Interviewer: The target is the bacterial putative N-acetyltransferase YsnE: MLHYLRTTSSHSDFVALVRLLDADLKLRDGDDHAFYNQFNSIANIRHALLAYQGDTPVGCGALKAYDEQTLELKRMYVRPEYRRQGIARGLLSELERWAQELGYRQLILETGQAQPEAIALYRHSGWQLIPNYGQYAGVTNSVCMQKLLQP

The starting nanobody, numbered sequentially along its chain, is: EVQLVESGGGLVQPGGSLTLSCAASGFPFSLWIMAWYRQAPGKKRELVAGITSDGNTKYADSVKGRFTISRDNAKNSVYLQMNSLRAEDTAVYYCAAALGDYDFPALGQRYWGQGTLVTVSS

Modelled complex:
């Protein structure tokens, strides 16, 4: 039975899924990987979402404050063996609903350039391309998107 | 595009000092991690020092107490102050830049300058 849990970054299942996401990033840098990775902390994420298949945590996502009216979608991950079953779409829908309940006017995200399935998911969910924002300005491998939320 | 231009390399005697500079452009400098690496002939490139957007620093054990990394976000520049230089500090020094927070592998790569040579010799 698929269900979703709203939680924080302190939940052990969220921590475990982010660890799997980090492994999938395959950032191999030898000795200096430990230096850079220490700054990708998930501490103090107050809006984390878990997807469960029965008792099994199978996917996650998070909302991070960007400004007073904007949340950034972060840490979207679905375990490989559970992909293509609508879990990512369900995570996205629940995070969008949660952001609207919190009173935010818009969501933004960044995704890697070679992620056509992710881009298609967001486009079909009403997200639109925008110029790269924040730290992604000048990063040609990034695709940034926005969704306006209705009050 | 990301551009990093190192300067300040040269010949220096053992026990001497040298300051390296790196001018950055093409990205939001104040939001990125900056670092210095070095590569001696026949050896692997190694991290010398790094500094986060909020000023936290890390150093290789071999340079701790002798080298200081700093950044000036108003000038889009990162510096390496090298004191008490030794022959084993001889290397090409590279400025590097990286994003501090990313969700995809292609964004975890580093950007490099062309390098500046430091020679420590009597």
């Amino acid at each position: 039975m698929l269900h979703y849990l709203r939680t924080t970054s302190s939940h052990s299942d969220f921590v475990a899924l982010v660890r799997l996401l980090d492994a999938d990033l395959k950032l191999r840098d030898g000795d200096d990987h430990a230096f850079y990775n220490q700054f990708n902390s998930i501490a103090n994420i107050r809006h984390a979402l878990l997807a469960y298949q029965g008792d099994t945590p199978v996917g996650c996502g998070a909302l991070k404050a960007y400004d007073e009216q904007t949340l950034e979608l972060k840490r979207m991950y679905v375990r490989p063996e559970y992909r293509r079953q609508g879990i990512a779409r369900g995570l996205l829908s629940e995070l969008e609903r949660w952001a609207q309940e919190l009173g935010y006017r818009q969501l933004i995200l960044e995704t890697g350039q070679a992620q056509p399935e992710a881009i298609a998911l967001y486009r079909h969910s009403g997200w639109q391309l925008i110029p790269n924002y924040g730290q992604y300005a000048g990063v040609t491998n990034s695709v940034c998107m926005q969704k306006l939320l209705q009050p | 595009e990301v551009q990093l231009v190192e300067s300040g390399g040269g010949l220096v005697q053992p026990g001497g000092s040298l300051t390296l500079s790196c001018a950055a452009s093409g990205f939001p400098f104040s939001l990125w991690i900056m670092a210095w690496y070095r590569q001696a002939p026949g050896k692997k490139r190694e991290l010398v020092a790094g500094i986060t957007s909020d000023g936290n620093t890390k150093y290789a054990d071999s340079v701790k107490g002798r080298f200081t990394i700093s950044r000036d976000n108003a000038k889009n520049s990162v510096y390496l102050q090298m004191n008490s230089l030794r022959a084993e500090d001889t290397a090409v020094y590279y400025c590097a830049a990286a994003l501090g927070d990313y969700d995809f592998p292609a964004l975890g790569q580093r950007y490099w300058g062309q390098g500046t040579l430091v020679t420590v010799s009597s």

Designer: All structures and changes in binding here are computed predictions, unconfirmed by measurement.

Interviewer: What does the first trial, A98R in the binder's CDR3, do?

Designer: It is predicted to be neutral. Ala98 rests against target Tyr36. Arginine keeps that contact, hydrogen-bonds to the same residue's backbone and forms a salt bridge with target Asp29. These additions bring no clear advantage, so the starting design remains the incumbent.

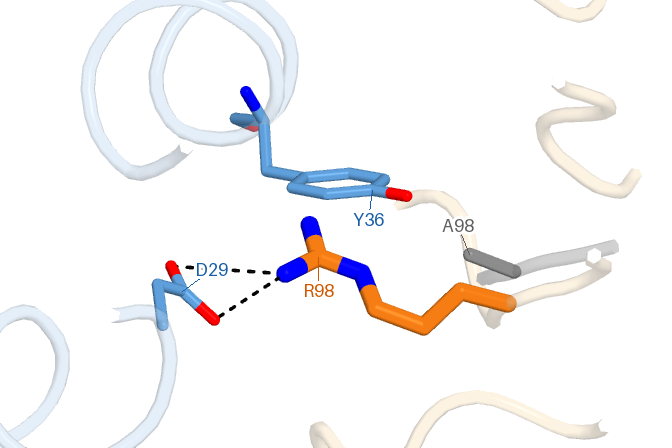
A98R beside target Asp29 and Tyr36, with the old side chain gray, the new one orange and target residues blue. Each close-up shows one of several predicted models, with close polar atoms joined by dashes; the description keeps to bonds found in a majority of the models.

Interviewer: And P105Y, in the same loop?

Designer: It ranks about the same and is not kept. Proline grazes target Leu25, whereas tyrosine lies against target Thr111 and Gln115 in a shifted pose. Binder Asp101 and Asp103 lose their salt bridges to target Arg75, perhaps cancelling the gain.

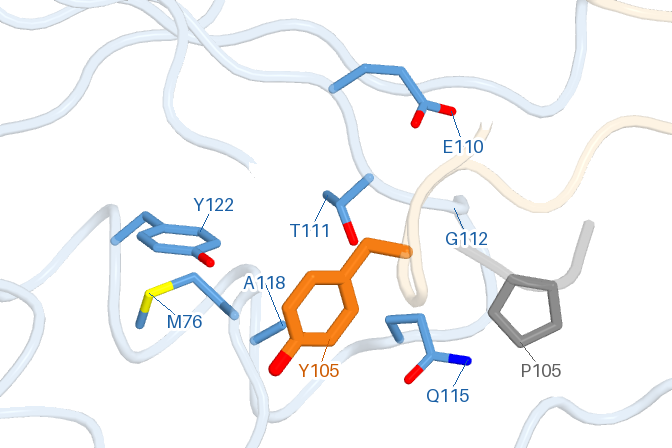
P105Y near target Thr111 and Gln115, with the old binder laid onto the new pose.

Interviewer: What about L99T, also in CDR3?

Designer: That mutation is predicted to be harmful. Leu99 sits against target Gln135 and Val139, which a shorter, more polar threonine may cover poorly. The variant's pose is too uncertain to say.

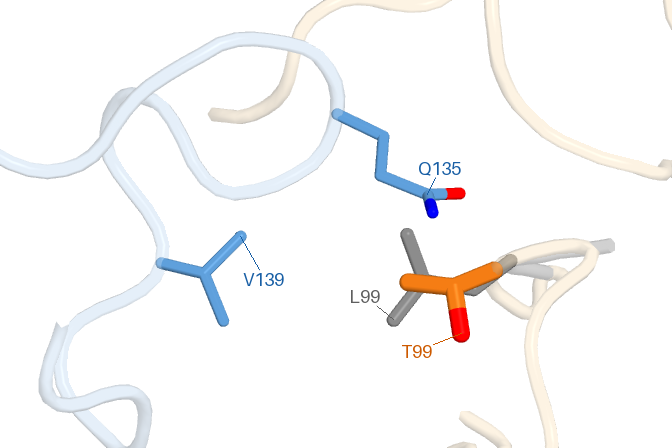
L99T with target Gln135 and Val139.

Interviewer: How does A98R+F104S fare?

Designer: It ranks far better and becomes the incumbent. Arg98 again pairs with target Asp29. Further along CDR3, Phe104 lay against target Thr111 and Gln115; the pose shifts, and Ser104 hydrogen-bonds to target Glu110 and, through its backbone, target Arg28. Since A98R alone is neutral, the small polar serine seems to matter, by itself or together with arginine.

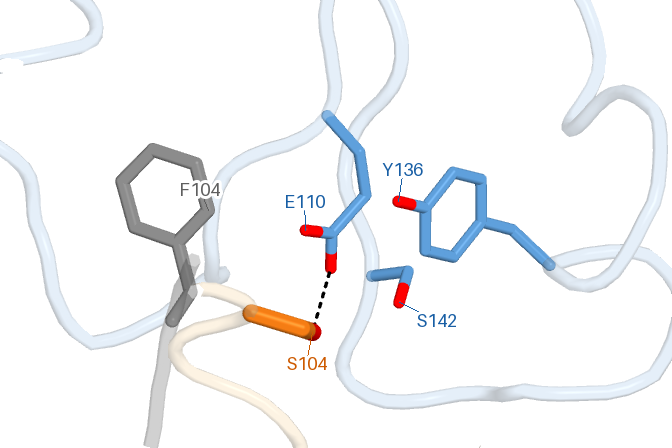
F104S near target Glu110, Tyr136 and Ser142, with the old binder laid onto the new pose.

Interviewer: What comes of T52N+Y111M?

Designer: The pair is predicted to be beneficial and is carried forward. In CDR2, Asn52 meets target Phe39 as threonine did. In CDR3, Met111 gives up tyrosine's hydrogen bond to the backbone of target Gly138. Binder Pro105 gains a backbone hydrogen bond to target Arg28, which may help, but neither mutation can be credited alone.

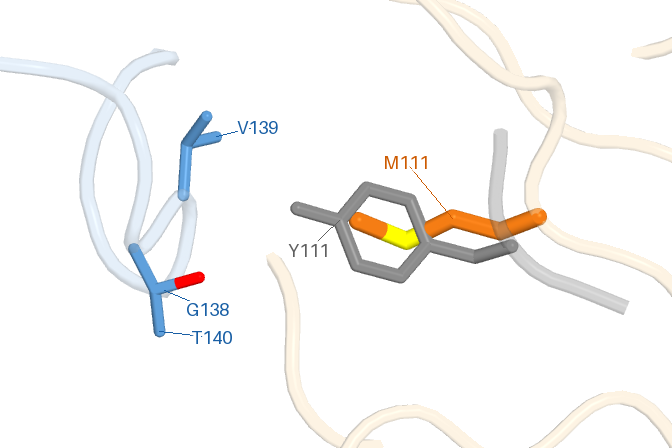
Y111M beside target Gly138, Val139 and Thr140.

Interviewer: And N52L+A106T?

Designer: It ranks worse. Leu52 still touches target Phe39. Thr106 in CDR3 keeps alanine's contact with target Asn141 and adds hydrogen bonds to target Glu110 and Ser142. The contacts do not explain the decline.

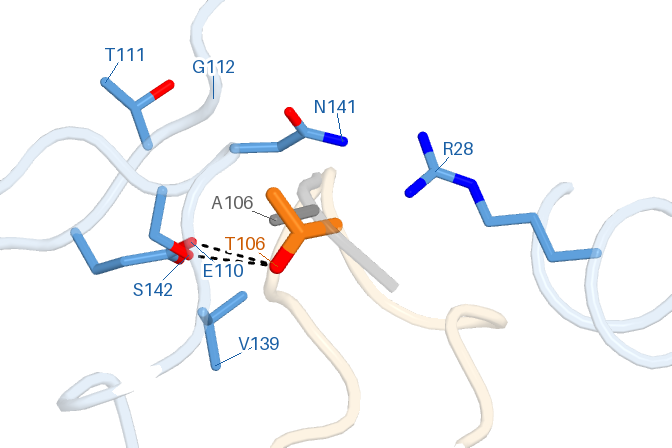
A106T among target Glu110, Asn141 and Ser142.

Interviewer: What happens with S104N+P105Y?

Designer: This is predicted to be strongly deleterious. Asn104 loses serine's hydrogen bond to target Glu110. Tyr105 retains target Gln115 but loses proline's contacts with target Thr111 and Gly112 and its backbone bond to target Arg28. This stretch of CDR3 may now fit only compact residues.

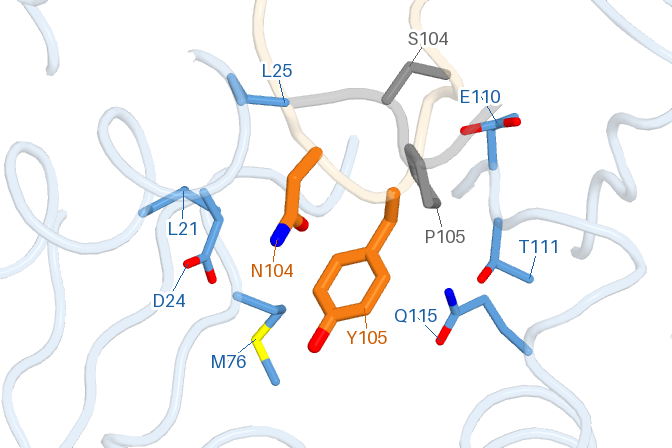
S104N+P105Y with target Leu25, Met76, Glu110 and Gln115.

Interviewer: How about L107A in CDR3?

Designer: It is predicted to be helpful, giving a new incumbent. Leucine leaned on target Leu25, while alanine only brushes target Arg28. Binder Tyr102 takes up the contact with Leu25 and gains a backbone hydrogen bond to Arg28. Removing bulk may let the loop settle, although binder Asp103 loses its salt bridge to target Lys74.

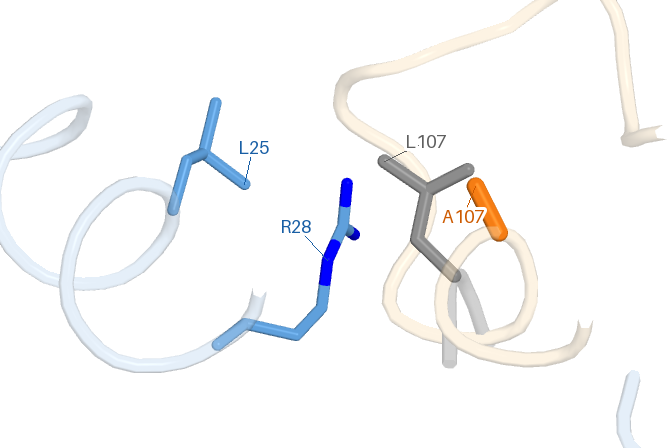
L107A beside target Leu25 and Arg28.

Interviewer: Where does I33V+R98M land?

Designer: It ranks far worse. In CDR1, the shorter Val33 keeps target Phe39 but no longer reaches target Tyr36. Met98 still touches that tyrosine but, being uncharged, cannot replace arginine's salt bridge to target Asp29. Binder framework residues Tyr37 and Leu47 also lose contact with Tyr36, so several losses may add up.

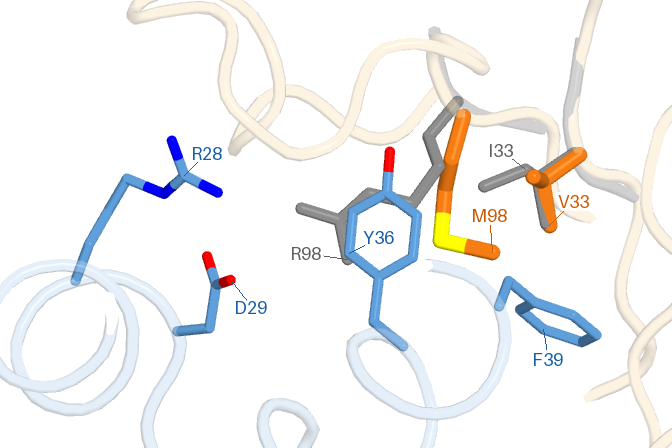
I33V+R98M with target Asp29, Tyr36 and Phe39.

Interviewer: And G50T+Y59A, both in CDR2?

Designer: Together they are predicted to be very harmful. Gly50 hardly meets the target, whereas threonine presses against target Tyr36 and Phe39. Binder position 59 only skims target Phe35 either way. Crowding at the helix or lost support from the tyrosine ring could be responsible.

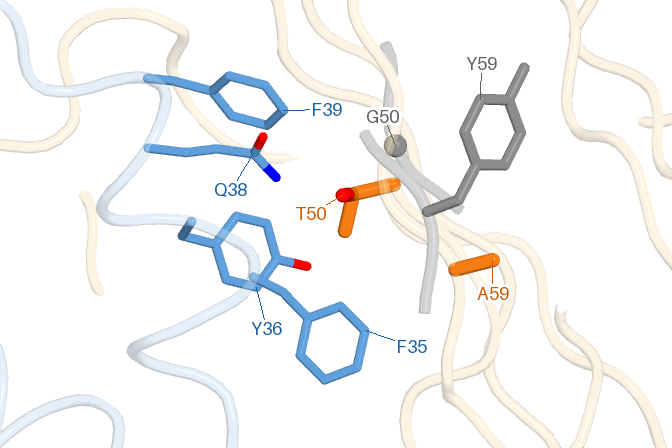
G50T+Y59A near target Phe35, Tyr36 and Phe39.

Interviewer: What does I51V+Y102N do?

Designer: It ranks worse. Position 51 in CDR2 is marginal to the interface with either residue. Tyr102, however, contacts target Leu25, Asp29, His33, Tyr36, Asn37 and Asn40, and hydrogen-bonds to Asp29. Asparagine retains only Asn40, so the missing ring is a plausible cause, though not an isolated one.

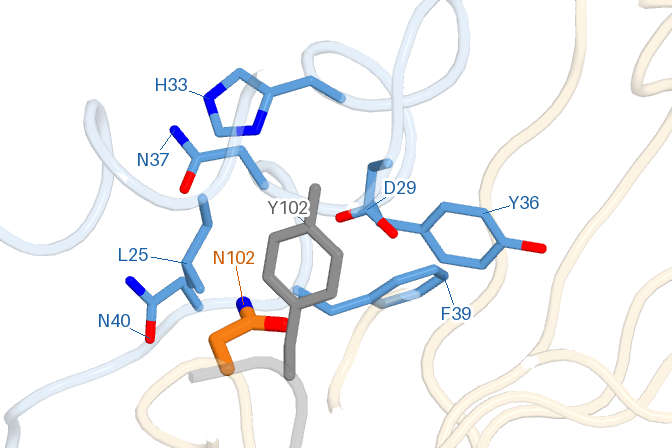
Y102N among target Leu25, Asp29, His33, Tyr36 and Asn40.

Interviewer: What about R98A+G100E in CDR3?

Designer: The combination is predicted to be deleterious. Ala98 loses the salt bridge to target Asp29 and scarcely reaches target Tyr36. Glu100 meets target Phe39 but lacks glycine's backbone hydrogen bond to target Gln135. The loop may miss both the positive charge and glycine's flexibility.

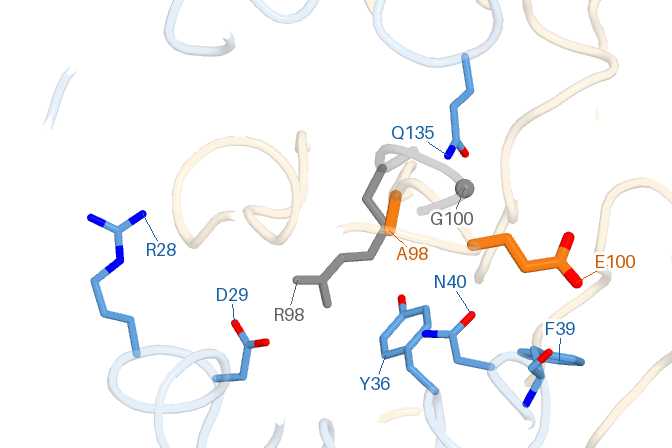
R98A+G100E with target Asp29, Tyr36, Phe39 and Gln135.

Interviewer: How does N52S+P105Y compare?

Designer: It ranks worse than the incumbent. Ser52 preserves the contact with target Phe39, while Tyr105 keeps target Gln115 and loses target Gly112. Binder Tyr102 also comes away from target Leu25 and Asp29, suggesting that the loop is disturbed.

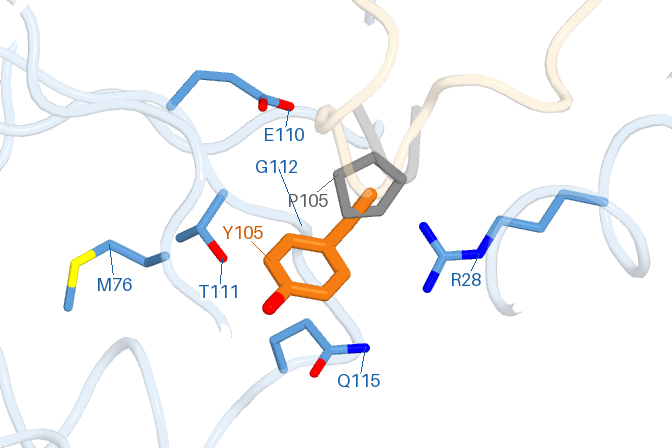
P105Y near target Gly112 and Gln115.

Interviewer: And R98D+Y102L?

Designer: That pair is predicted to be strongly harmful. Asp98 still touches target Tyr36, but its reversed charge cannot pair with target Asp29. Leu102 contacts target Tyr36, Phe39 and Asn40 without tyrosine's hydrogen bonds to target Arg28 and Asp29. Packing alone seems a poor substitute for these polar interactions.

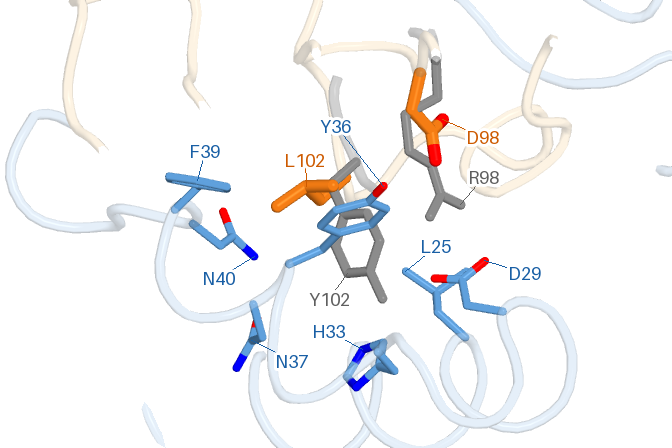
R98D+Y102L with target Asp29, Tyr36, Phe39 and Asn40.

Interviewer: What is the effect of A35M in CDR1?

Designer: It ranks far worse. Binder Ala35 just grazes target Tyr36, and methionine finds no stable target contact. Binder Tyr102 trades its hydrogen bond to target Asp29 for ones to target His33 and Asn37. The added bulk may therefore act indirectly, by displacing CDR3.

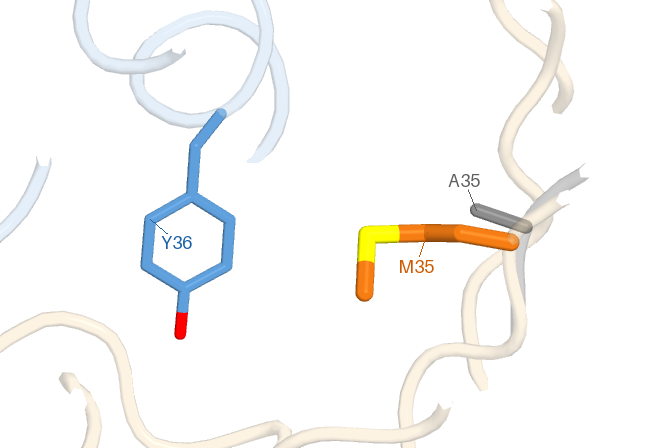
A35M beside target Tyr36.

Interviewer: How does Y102T+G108Q turn out?

Designer: It is predicted to be highly deleterious. Thr102 makes only glancing contacts in place of tyrosine's broad packing and hydrogen bonds. Gln108 in CDR3, like glycine, hardly engages target Arg28, so it appears to offer nothing in compensation.

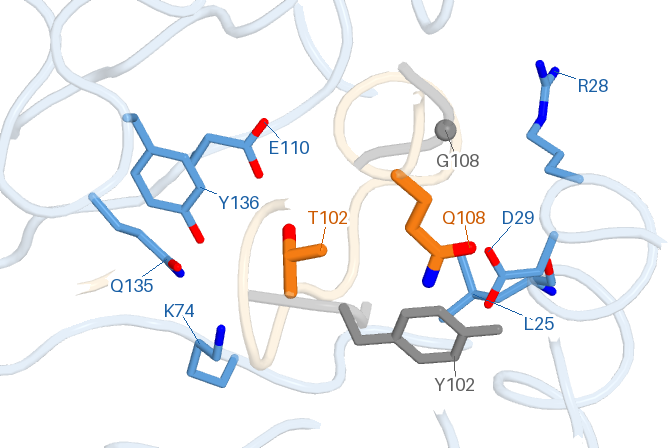
Y102T+G108Q near target Leu25, Arg28 and Asp29.

Interviewer: What about P28V+D101F?

Designer: This trial ranks far worse. In CDR1, Val28 loses proline's contact with target Gln135. In CDR3, Phe101 lies against target Lys74 and Arg75 but forfeits aspartate's salt bridge to Lys74 and hydrogen bond to target Tyr136. Removing a negative charge near target Glu110 apparently does not offset those losses.

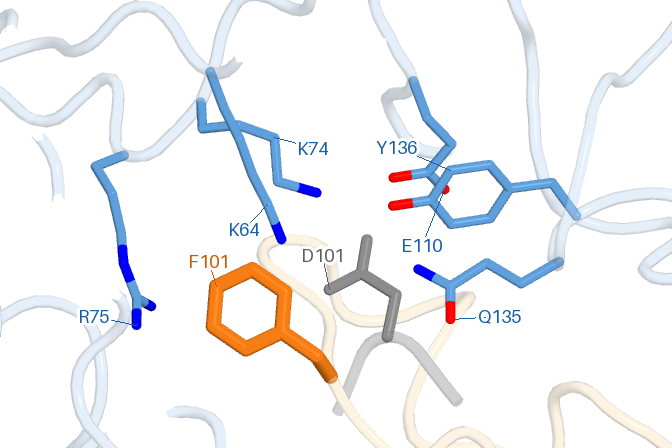
D101F among target Lys74, Arg75, Glu110 and Tyr136.

Interviewer: And N52E+G108E?

Designer: It is predicted to be very harmful. Glu52 stays against target Phe39, while Glu108 has no lasting partner where glycine brushed target Arg28. Binder Tyr102 loses its hydrogen bonds to target Arg28 and Asp29. Extra negative charge may suit this partly acidic site poorly, or the loop may need its glycine.

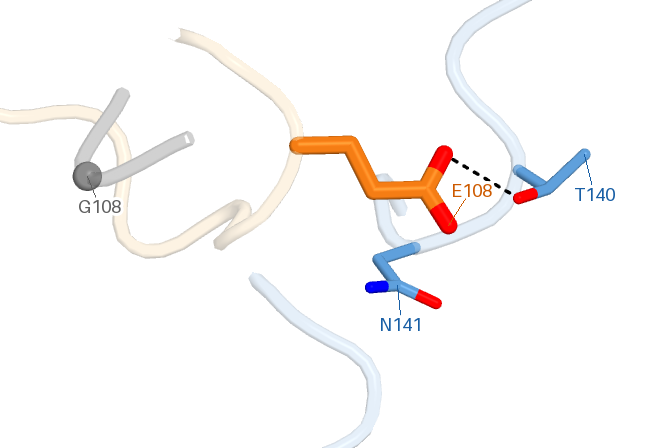
G108E near target Thr140 and Asn141, with the old binder laid onto the new pose.

Interviewer: Which design ranks best overall?

Designer: The one carrying T52N+A98R+F104S+L107A+Y111M. It ranks far better than the start, and its interface is predicted with confidence. Its sequence is: EVQLVESGGGLVQPGGSLTLSCAASGFPFSLWIMAWYRQAPGKKRELVAGINSDGNTKYADSVKGRFTISRDNAKNSVYLQMNSLRAEDTAVYYCAARLGDYDSPAAGQRMWGQGTLVTVSS

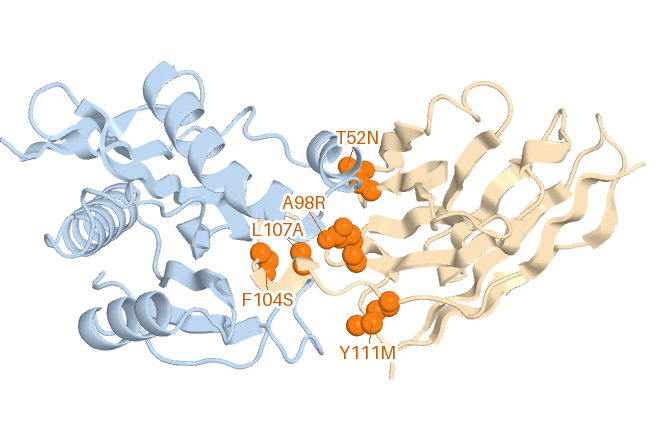
The final complex, with the target pale blue, the binder pale orange and side chains that differ from the start as orange spheres.

Interviewer: So what does this target want from a binder?

Designer: The predictions favor covering the target's helical Phe35, Tyr36 and Phe39 with binder Ile33, Leu47, Asn52 and Lys58, while binder Leu31, Trp32 and a hydrophobic Leu99 hold the loop around target Gln135.

In CDR3, they favor matched charges: Arg98 and Arg110 for target Asp29 and Asp32, and Asp101 and Asp103 for target Lys74 and Arg75. They also favor a hydrogen-bonding aromatic at binder position 102, a small polar residue at 104 facing target Glu110, and compact residues at 105 and 107.

They disfavor bulk at binder position 35, replacing the binder's glycines at 50, 100 and 108, and giving up Arg98, Asp101 or Tyr102. Much of that rests on paired mutations, so each position's share remains an inference.